Minibinder design against a phage integrase N-terminal SAM-like domain

The target was a phage integrase N-terminal SAM-like domain-containing protein from Actinomycetes, possibly a single domain of it.

Target sequence: MFEAMLDGWAMQQRTRFLKAQTIQSRVDLVRRFAAFTKEYPWQWQAAEVEAFIDHLRSGQRPIVVSTARGYQNALRLFMEYVTDARYAWQQTCEEKFGQAPVQILHEWEHRRPRCRVRRRFPTRPAGL

Starting binder sequence: MEELIKKLEELLDIAEELDEEYGEYFFESEGAEEFDAVTVQAQDFLLNPADKSEEELKAIIKEAKETFKKAIEYLKEKGFDVSFFKIN

In silico complex, binder last:
């Protein structure tokens, strides 16, 4: 079932004209998250996403903030796809596994620049 | 191979600095998705370089240069000081 979800999501993204390389990166990221948790989408919780990002930001070569944002966005969009009633994934998972995927991620809000704007630069240039 | 990897690392440092300095003004624009996608691809390469060819490394370096230059030009057109960002 998980592979069928990924295939359907890849097709959805192609119909929205995303670049093939972007689609592949997103699918590979979701597979890596699944391997990290050792769980399926109908079992995932927000704490596991937090643990995954914390893991990737720990160590000698932490991922950069833009990468962390991109990873969280890819996971959110996947969960948006599998929770969309048009595709019936939630109903099928409930029937087969007694659980359904739920949306566990919010749209990324840019916390640091908005909350801690440096005073060296204008915070709002004219025309924004 | 190692020299190209260092170049890609330098490009990721530039992306992080752009995000830190001007992320509030850039990353709600339409260009933000492409910036993040290319950053992710560059990061993924550096996490597992043994799985990639030199040809793939050159391609992502080229795309990163192009994409990060577009972000710099966008910010410049909005009136921000971008003189300390240099992409060679």
């Amino acid at each position: 079932m998980f592979e069928a979800m990924l295939d359907g999501w890849a097709m959805q993204q192609r119909t929205r004209f995303l670049k093939a390389q972007t689609i592949q990166s997103r699918v590979d990221l979701v597979r890596r998250f699944a391997a990290f948790t050792k769980e399926y989408p109908w079992q995932w919780q927000a704490a596991e996403v937090e643990a995954f990002i914390d893991h990737l930001r720990s160590g000698q070569r932490p991922i950069v903030v833009s990468t962390a944002r991109g990873y969280q966005n890819a996971l959110r969009l996947f969960m948006e796809y599998v929770t969309d009633a048009r595709y019936a994934w939630q109903q099928t998972c409930e029937e087969k596994f007694g659980q359904a995927p739920v949306q566990i991620l919010h749209e990324w809000e840019h916390r640091r620049p908005r909350c801690r704007v440096r005073r060296r630069f204008p915070t709002r240039p004219a025309g924004l | 191979m190692e020299e190209l990897i260092k170049k890609l690392e330098e490009l990721l440092d530039i992306a992080e600095e752009l995000d830190e300095e001007y992320g509030e003004y850039f990353f709600e624009s339409e260009g933000a998705e492409e910036f993040d996608a290319v950053t992710v691809q560059a990061q993924d390469f550096l996490l597992n370089p043994a799985d990639k060819s030199e040809e793939e490394l050159k391609a992502i370096i080229k795309e990163a240069k192009e994409t990060f230059k577009k972000a710099i030009e966008y910010l410049k057109e909005k009136g921000f000081d971008v003189s300390f960002f240099k992409i060679n």

All structures and binding outcomes here were predicted computationally, and none was measured in an assay.

The first mutant was p.Phe27Leu + p.Leu47Tyr + p.Asp81Pro. Binder Phe27, in helix 1, had rested against target Arg69 and His110; Leu47, in helix 2, had grazed target Arg32, Ile63 and Tyr71; loop residue Asp81 had no steady contact. The mutant's predicted binding outperformed the starting design, and it became the baseline. Leu27 kept Arg69, Tyr47 lay against Arg32, and Pro81 stayed clear. As the pose shifted, binder Glu16 gained a hydrogen bond to the target Val65 backbone, while salt bridges to target Lys19 and Arg26 disappeared. An aromatic ring plausibly suited arginine's flat tip, but no single replacement could be credited.

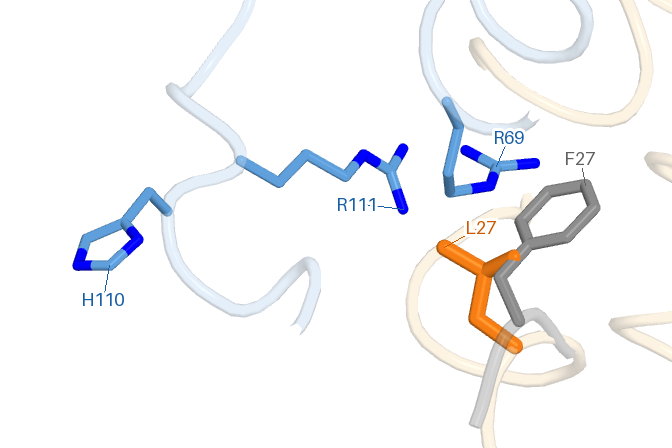
The p.Phe27Leu site with target Arg69, His110 and Arg111, showing the old side chain in gray, the new in orange and target residues in blue. Each close-up shows one of several predicted models, with close polar atoms joined by dashes; the text follows the consensus of the predictions, so the two can differ.

The replacement p.Tyr25Phe removed a hydroxyl from a helix 1 residue with no steady target contact. In summary, the prediction was a neutral change, and the baseline stood. Phe25 also stayed off the target, so the hydroxyl appeared dispensable.

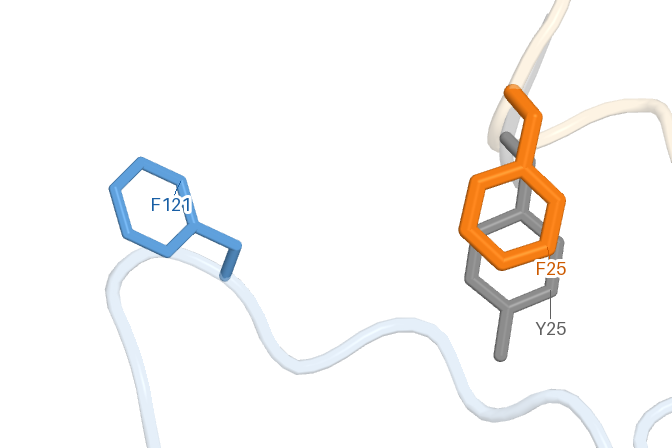
The p.Tyr25Phe site with target Phe121.

The mutant p.Val40Arg + p.Asp44Leu altered helix 2. Binder Val40 had nestled against target Thr67, Gly70 and Tyr71, while Asp44 had formed a salt bridge with target Arg32 and hydrogen bonds with Ser25 and Tyr71. The predicted effect was much weaker binding, and the pair was discarded. No reliable pose emerged. Leucine could not supply aspartate's polar bonds, and arginine brought bulk and positive charge to an already basic surface; either could have been responsible.

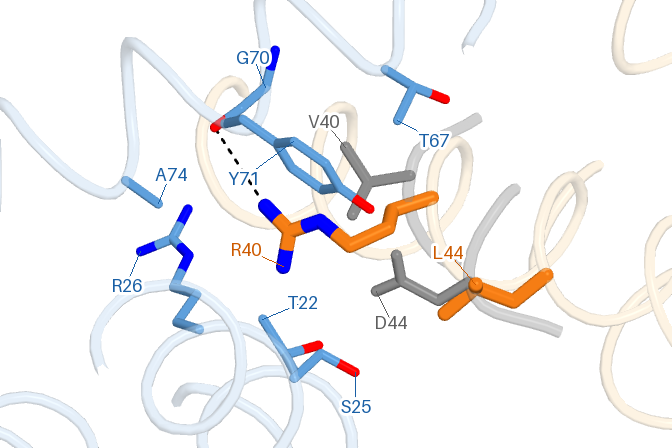
The p.Val40Arg + p.Asp44Leu sites with target residues including Ser25, Thr67, Gly70 and Tyr71.

In p.Glu20Asp + p.Val40Ile, binder Glu20 of helix 1 had only brushed target Arg114, and Val40 had occupied the Thr67, Gly70 and Tyr71 patch. Modelled binding fell far below the baseline, which was retained. The binder could not be placed with confidence. Isoleucine may have fitted poorly where valine sat, although the shorter acid at position 20 was not ruled out.

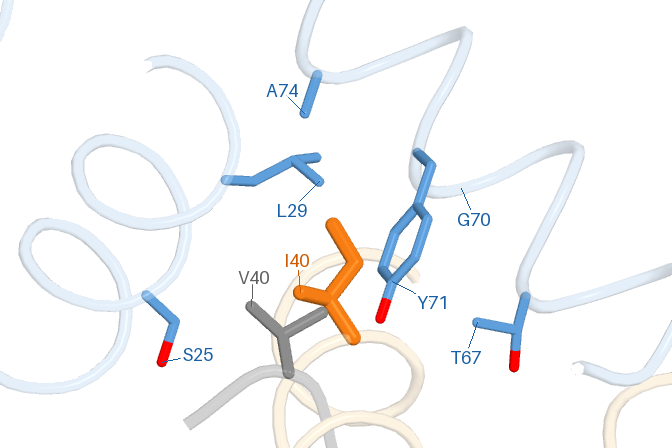
The p.Val40Ile site with target residues including Thr67, Gly70 and Tyr71.

The replacement p.Asp36Asn affected a helix 2 residue that had hydrogen-bonded to target Ser66 and formed a salt bridge with Arg69. This was a large predicted setback and was dropped. The pose became uncertain. Asparagine is nearly the same shape as aspartate but uncharged, which suggested that the negative charge facing Arg69 was important.

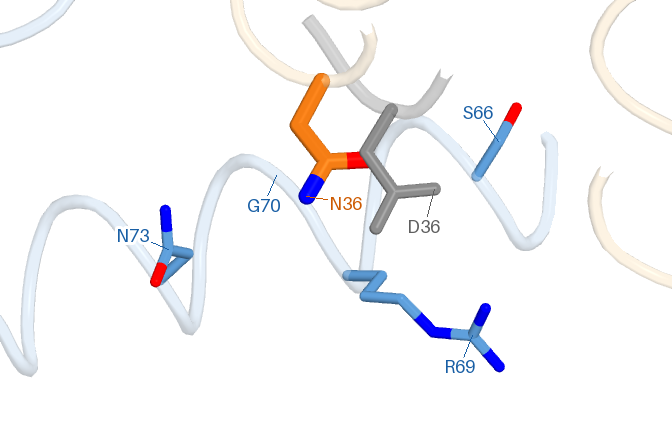
The p.Asp36Asn site with target Ser66, Arg69, Gly70 and Asn73.

The next mutant was p.Glu9Gln + p.Val40Phe + p.Gln41Asn. Binder Glu9, in helix 1, had paired with target Arg61, Val40 had sat against Thr67, Gly70 and Tyr71, and Gln41 had grazed target Gln21. Binding was predicted to weaken, so the baseline stayed. In a different pose, Gln9 lost the salt bridge, Phe40 left Thr67 and spread onto target Ser25, Arg26, Leu29 and Ala74, and Asn41 touched Thr22 and hydrogen-bonded to Ser25. The new contacts apparently did not make up for the lost charge pair or the displacement.

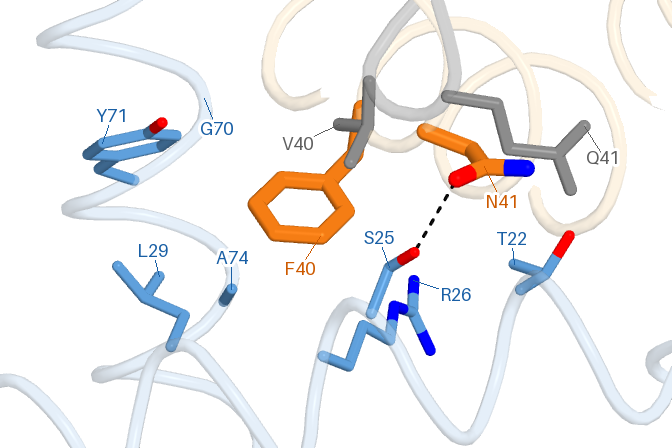
The p.Val40Phe + p.Gln41Asn sites with target residues including Thr22, Ser25, Leu29 and Tyr71.

The replacement p.Glu21Arg reversed the charge of a helix 1 residue that had only skimmed target Pro122. Its predicted binding paralleled the baseline, and it was not kept. Arg21 made no steady contact, so the position was probably too peripheral for charge to matter.

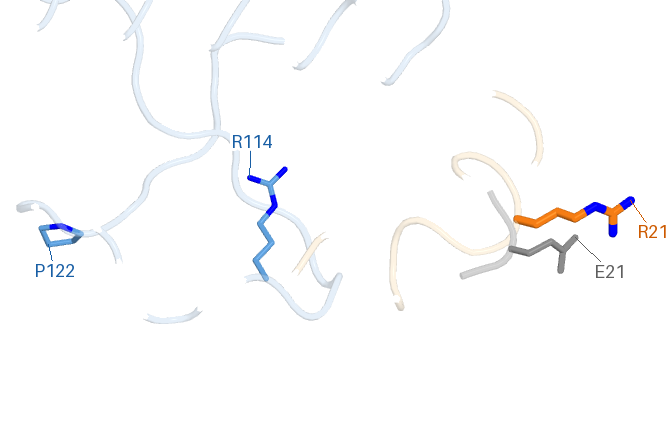
The p.Glu21Arg site with target Arg114 and Pro122.

In p.Leu12Phe + p.Leu27Ala + p.Thr39Ala, binder Leu12 of helix 1 had leaned on target Val64, and Leu27 on Arg69. Thr39, in helix 2, had both packed and hydrogen-bonded with target Ser66 and Thr67. The computed result was a major setback, and the mutant was set aside. No dependable pose was found. Crowding at Val64, reduced packing on Arg69 and loss of the threonine hydroxyl were all possible causes.

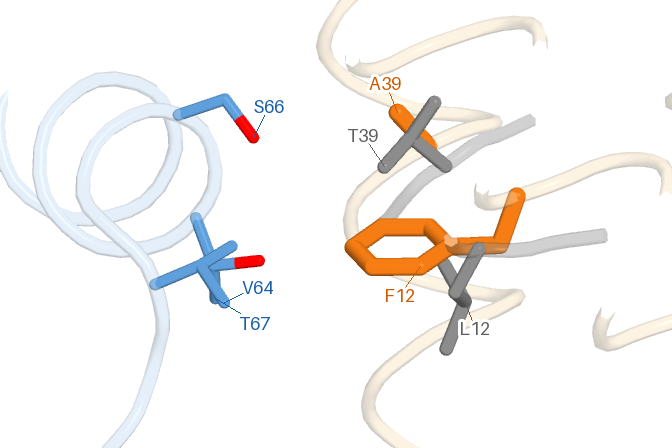
The p.Thr39Ala and p.Leu12Phe sites with target Val64, Ser66 and Thr67.

The mutant p.Gly23Ala + p.Gln43Asn combined a non-contacting helix 1 position with one in helix 2. Binder Gln43 had lain against target Ile63 and Thr67, hydrogen-bonding to Thr67 and the Val64 backbone. The expected effect was weaker binding, and neither replacement was kept. The complex had no trustworthy pose. Asparagine may have made those bonds less well, or alanine may have strained the binder where glycine had fitted.

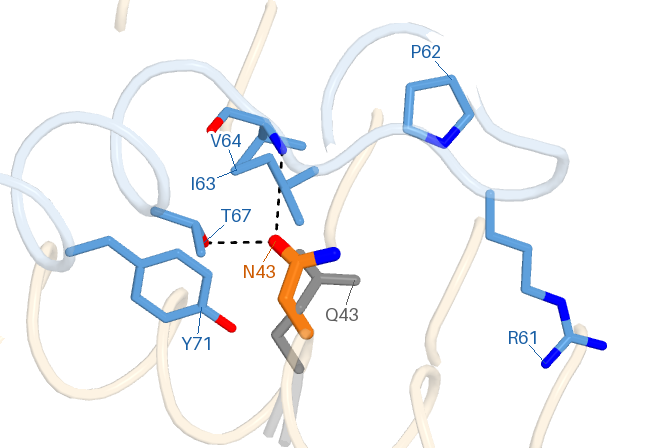
The p.Gln43Asn site with target residues including Ile63, Val64 and Thr67.

The replacement p.Ala37Gln lengthened a helix 2 residue that had no steady target contact. The mutant outperformed the baseline in predicted binding and took its place. Gln37 reached target Thr22. With a shift in pose, binder Thr39 gained hydrogen bonds to target Thr67 and binder Gln41 settled against target Gln21, although binder Leu46 left target Arg61. The longer polar side chain probably extended the interface onto a polar helix that alanine could not reach.

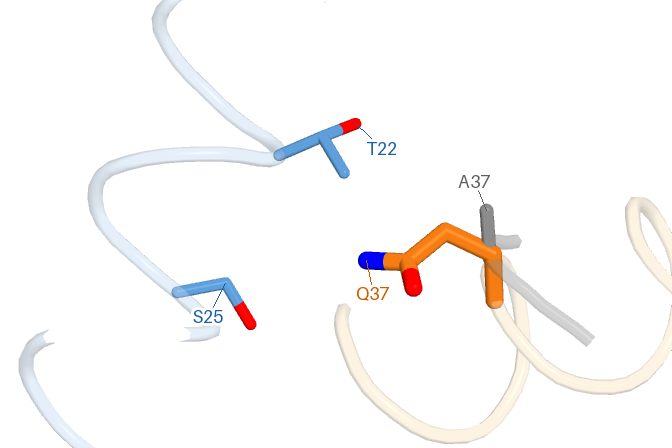
The p.Ala37Gln site with target Thr22 and Ser25.

In p.Leu27Arg + p.Glu33Ile, binder Leu27 had rested on target Arg69, and Glu33 of helix 2 had brushed target Arg111. The prediction amounted to a neutral change, leaving the baseline in place. Arg27 sat near the like-charged Arg69, Ile33 made no steady contact, and the binder lost its packing on target Gln21 and Thr22. Binder Thr39 picked up target Val64, but the contacts did not clearly explain the tolerance.

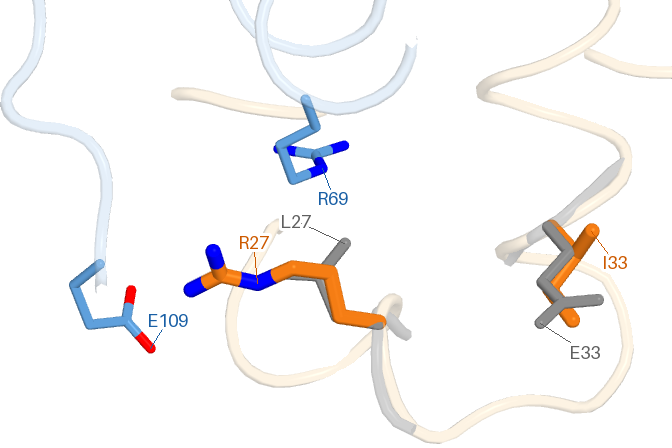
The p.Leu27Arg + p.Glu33Ile sites with target Arg69 and Glu109, the old binder laid onto the new pose.

The mutant p.Leu12Ala + p.Phe80Leu shrank two hydrophobic residues. Binder Leu12 had packed against target Val64, whereas Phe80, in a loop, had no steady contact. Binding was predicted to become much weaker, and the pair was rejected. No confident placement remained. Both mutants that changed Leu12 had fared badly, suggesting that leucine's shape suited Val64, but neither isolated it, and Phe80 may have supported the binder's own fold.

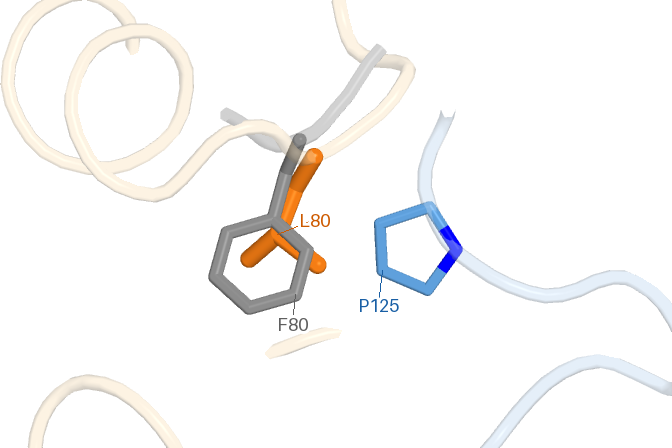
The p.Phe80Leu site with target Pro125, the variant laid onto the earlier design's pose.

The replacement p.Gln43Asp changed the binder residue that had touched target Ile63 and hydrogen-bonded to Thr67 and the Val64 backbone. Its modelled binding surpassed the baseline, and it was carried forward. Asp43 kept the same contacts, while binder Thr39 gained target Val64 and binder Asp19 lost target Val65. A carboxylate probably accepted these hydrogen bonds more strongly than an amide and suited the basic surroundings. Since aspartate is as short as asparagine, length alone was unlikely to explain the earlier p.Gly23Ala + p.Gln43Asn result.

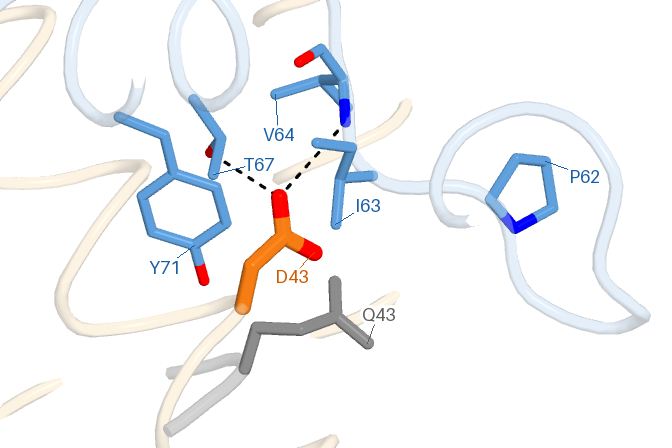
The p.Gln43Asp site with target residues including Ile63, Val64 and Thr67.

The replacement p.Glu28Ala removed a charge from a binder loop residue with no steady target contact. It was a neutral change in the prediction, and the baseline held. Ala28 likewise stayed clear of the target, so the glutamate seemed to contribute little.

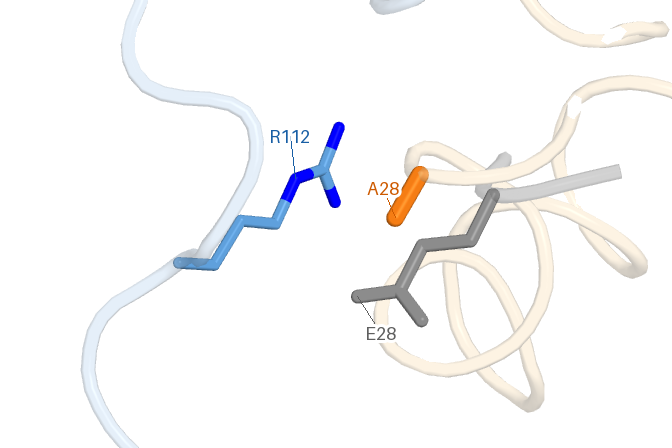
The p.Glu28Ala site with target Arg112.

The mutant p.Glu28Ala + p.Gln41Leu repeated that loop replacement and changed binder Gln41, which in this baseline had only grazed target Gln21. The predicted effect was stronger binding, and both replacements entered the baseline. Ala28 still made no contact, Leu41 packed against Gln21, and binder Gln37 gained a hydrogen bond to target Ser25. Because p.Glu28Ala alone had been neutral, the gain most likely came from leucine covering the nonpolar stem of Gln21.

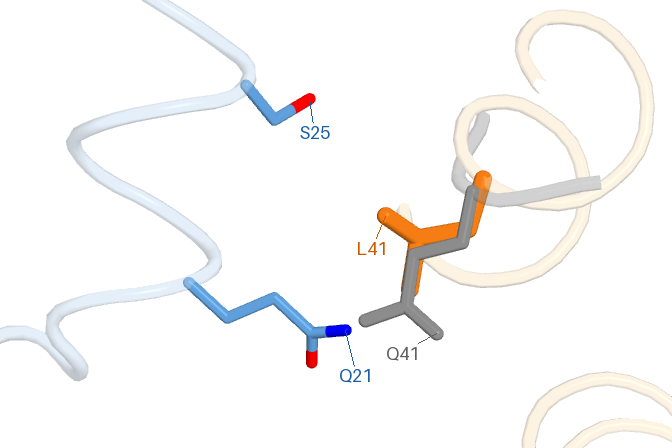
The p.Gln41Leu site with target Gln21 and Ser25.

In p.Glu33Asp + p.Thr39Ser + p.Lys69Arg, binder Glu33 had brushed target Asn73, Thr39 had packed on target Val64 and Ser66 and hydrogen-bonded with Ser66 and Thr67, and binder Lys69 in helix 3 had no steady contact. Predicted binding matched the baseline, which remained. Asp33 and the new binder Arg69 stayed off the target. Ser39 gave up Val64 and some bonding to Thr67, and binder Asp36 lost its bond to Ser66. Serine's hydroxyl still bonded to Ser66, which may have sufficed.

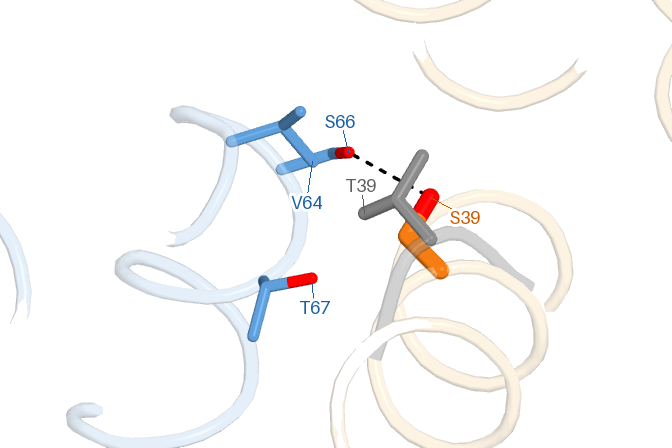
The p.Thr39Ser site with target Val64, Ser66 and Thr67.

The replacement p.Ala50Glu added a charge at a binder loop position with no steady target contact. The computed outcome was neutral, and it was not adopted. Glu50 found no partner, suggesting that extra negative charge did little away from the interface.

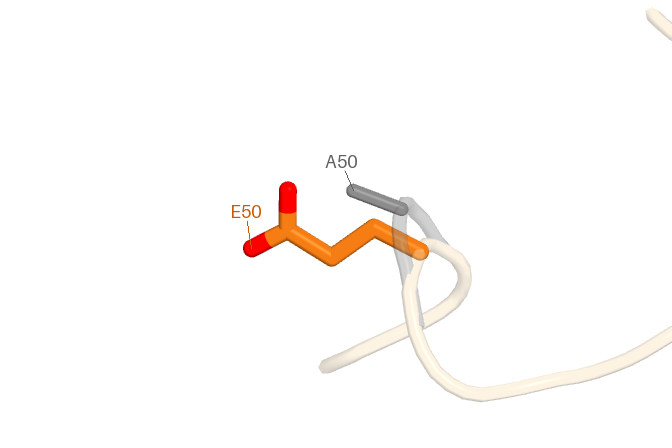
The p.Ala50Glu site, with no target residue close enough to draw.

The replacement p.Asp43Gly removed the side chain that had packed against target Ile63 and hydrogen-bonded to Thr67 and the Val64 backbone. Binding was predicted to weaken greatly, and Asp43 was retained. No reliable pose survived. Glycine could offer none of those side-chain interactions and may also have loosened helix 2.

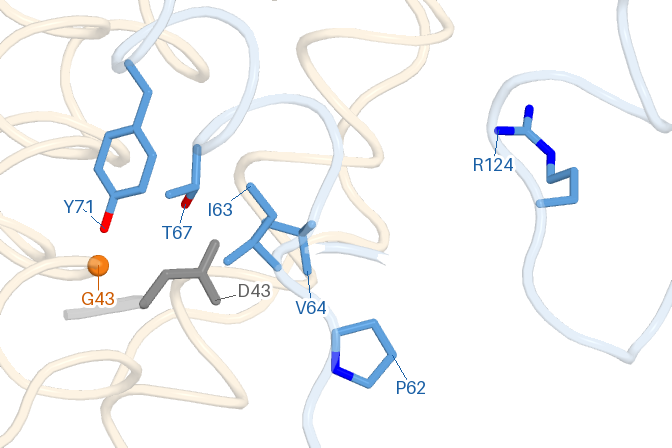
The p.Asp43Gly site with target residues including Ile63, Val64, Thr67 and Tyr71.

The best design overall carried p.Phe27Leu + p.Glu28Ala + p.Ala37Gln + p.Gln41Leu + p.Gln43Asp + p.Leu47Tyr + p.Asp81Pro. Its predicted binding was far better than that of the starting design, and its interface was modelled with confidence.

Final binder sequence: MEELIKKLEELLDIAEELDEEYGEYFLASEGAEEFDQVTVLADDFLYNPADKSEEELKAIIKEAKETFKKAIEYLKEKGFPVSFFKIN

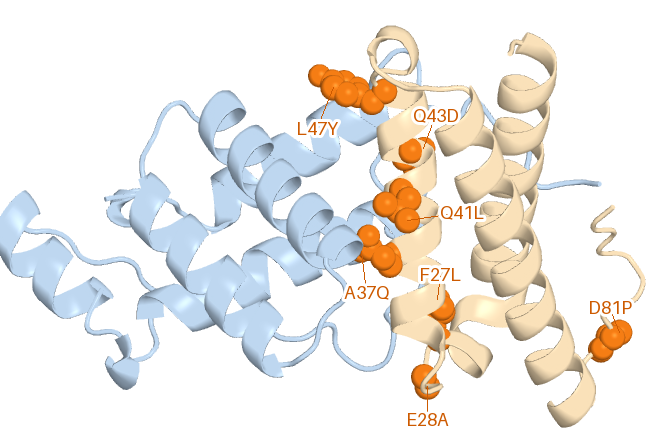
The final complex, with the target in pale blue, the binder in pale orange and side chains that differ from the start as orange spheres.

The predictions favored a binder that laid helix 2 along target residues 63 to 71 and met the surrounding arginines with acids. The clearest preferences were binder Asp36 facing target Arg69 and binder Asp43 bonding to target Thr67 and the Val64 backbone. Binder Asp44, Glu9, Glu16 and Asp19 paired with target Arg32, Arg61, Arg57 and Arg69 respectively, though none was tested alone. Evidence from combined replacements favored a compact Val40 against target Gly70 and Tyr71, Leu12 against target Val64, and a small hydroxyl-bearing residue at binder position 39 beside target Ser66. At the edge, the preferred binder residues were a long polar Gln37 reaching target Thr22 and Ser25, a hydrophobic Leu41 on target Gln21 and, less certainly, an aromatic Tyr47 on target Arg32.

The predictions argued against neutralizing binder Asp36 or stripping the side chain from position 43, and more tentatively against enlarging Val40, resizing Leu12 or removing the acids at positions 9 and 44. Single replacements at binder positions 21, 25, 28 and 50, which lacked firm target contacts, made little predicted difference.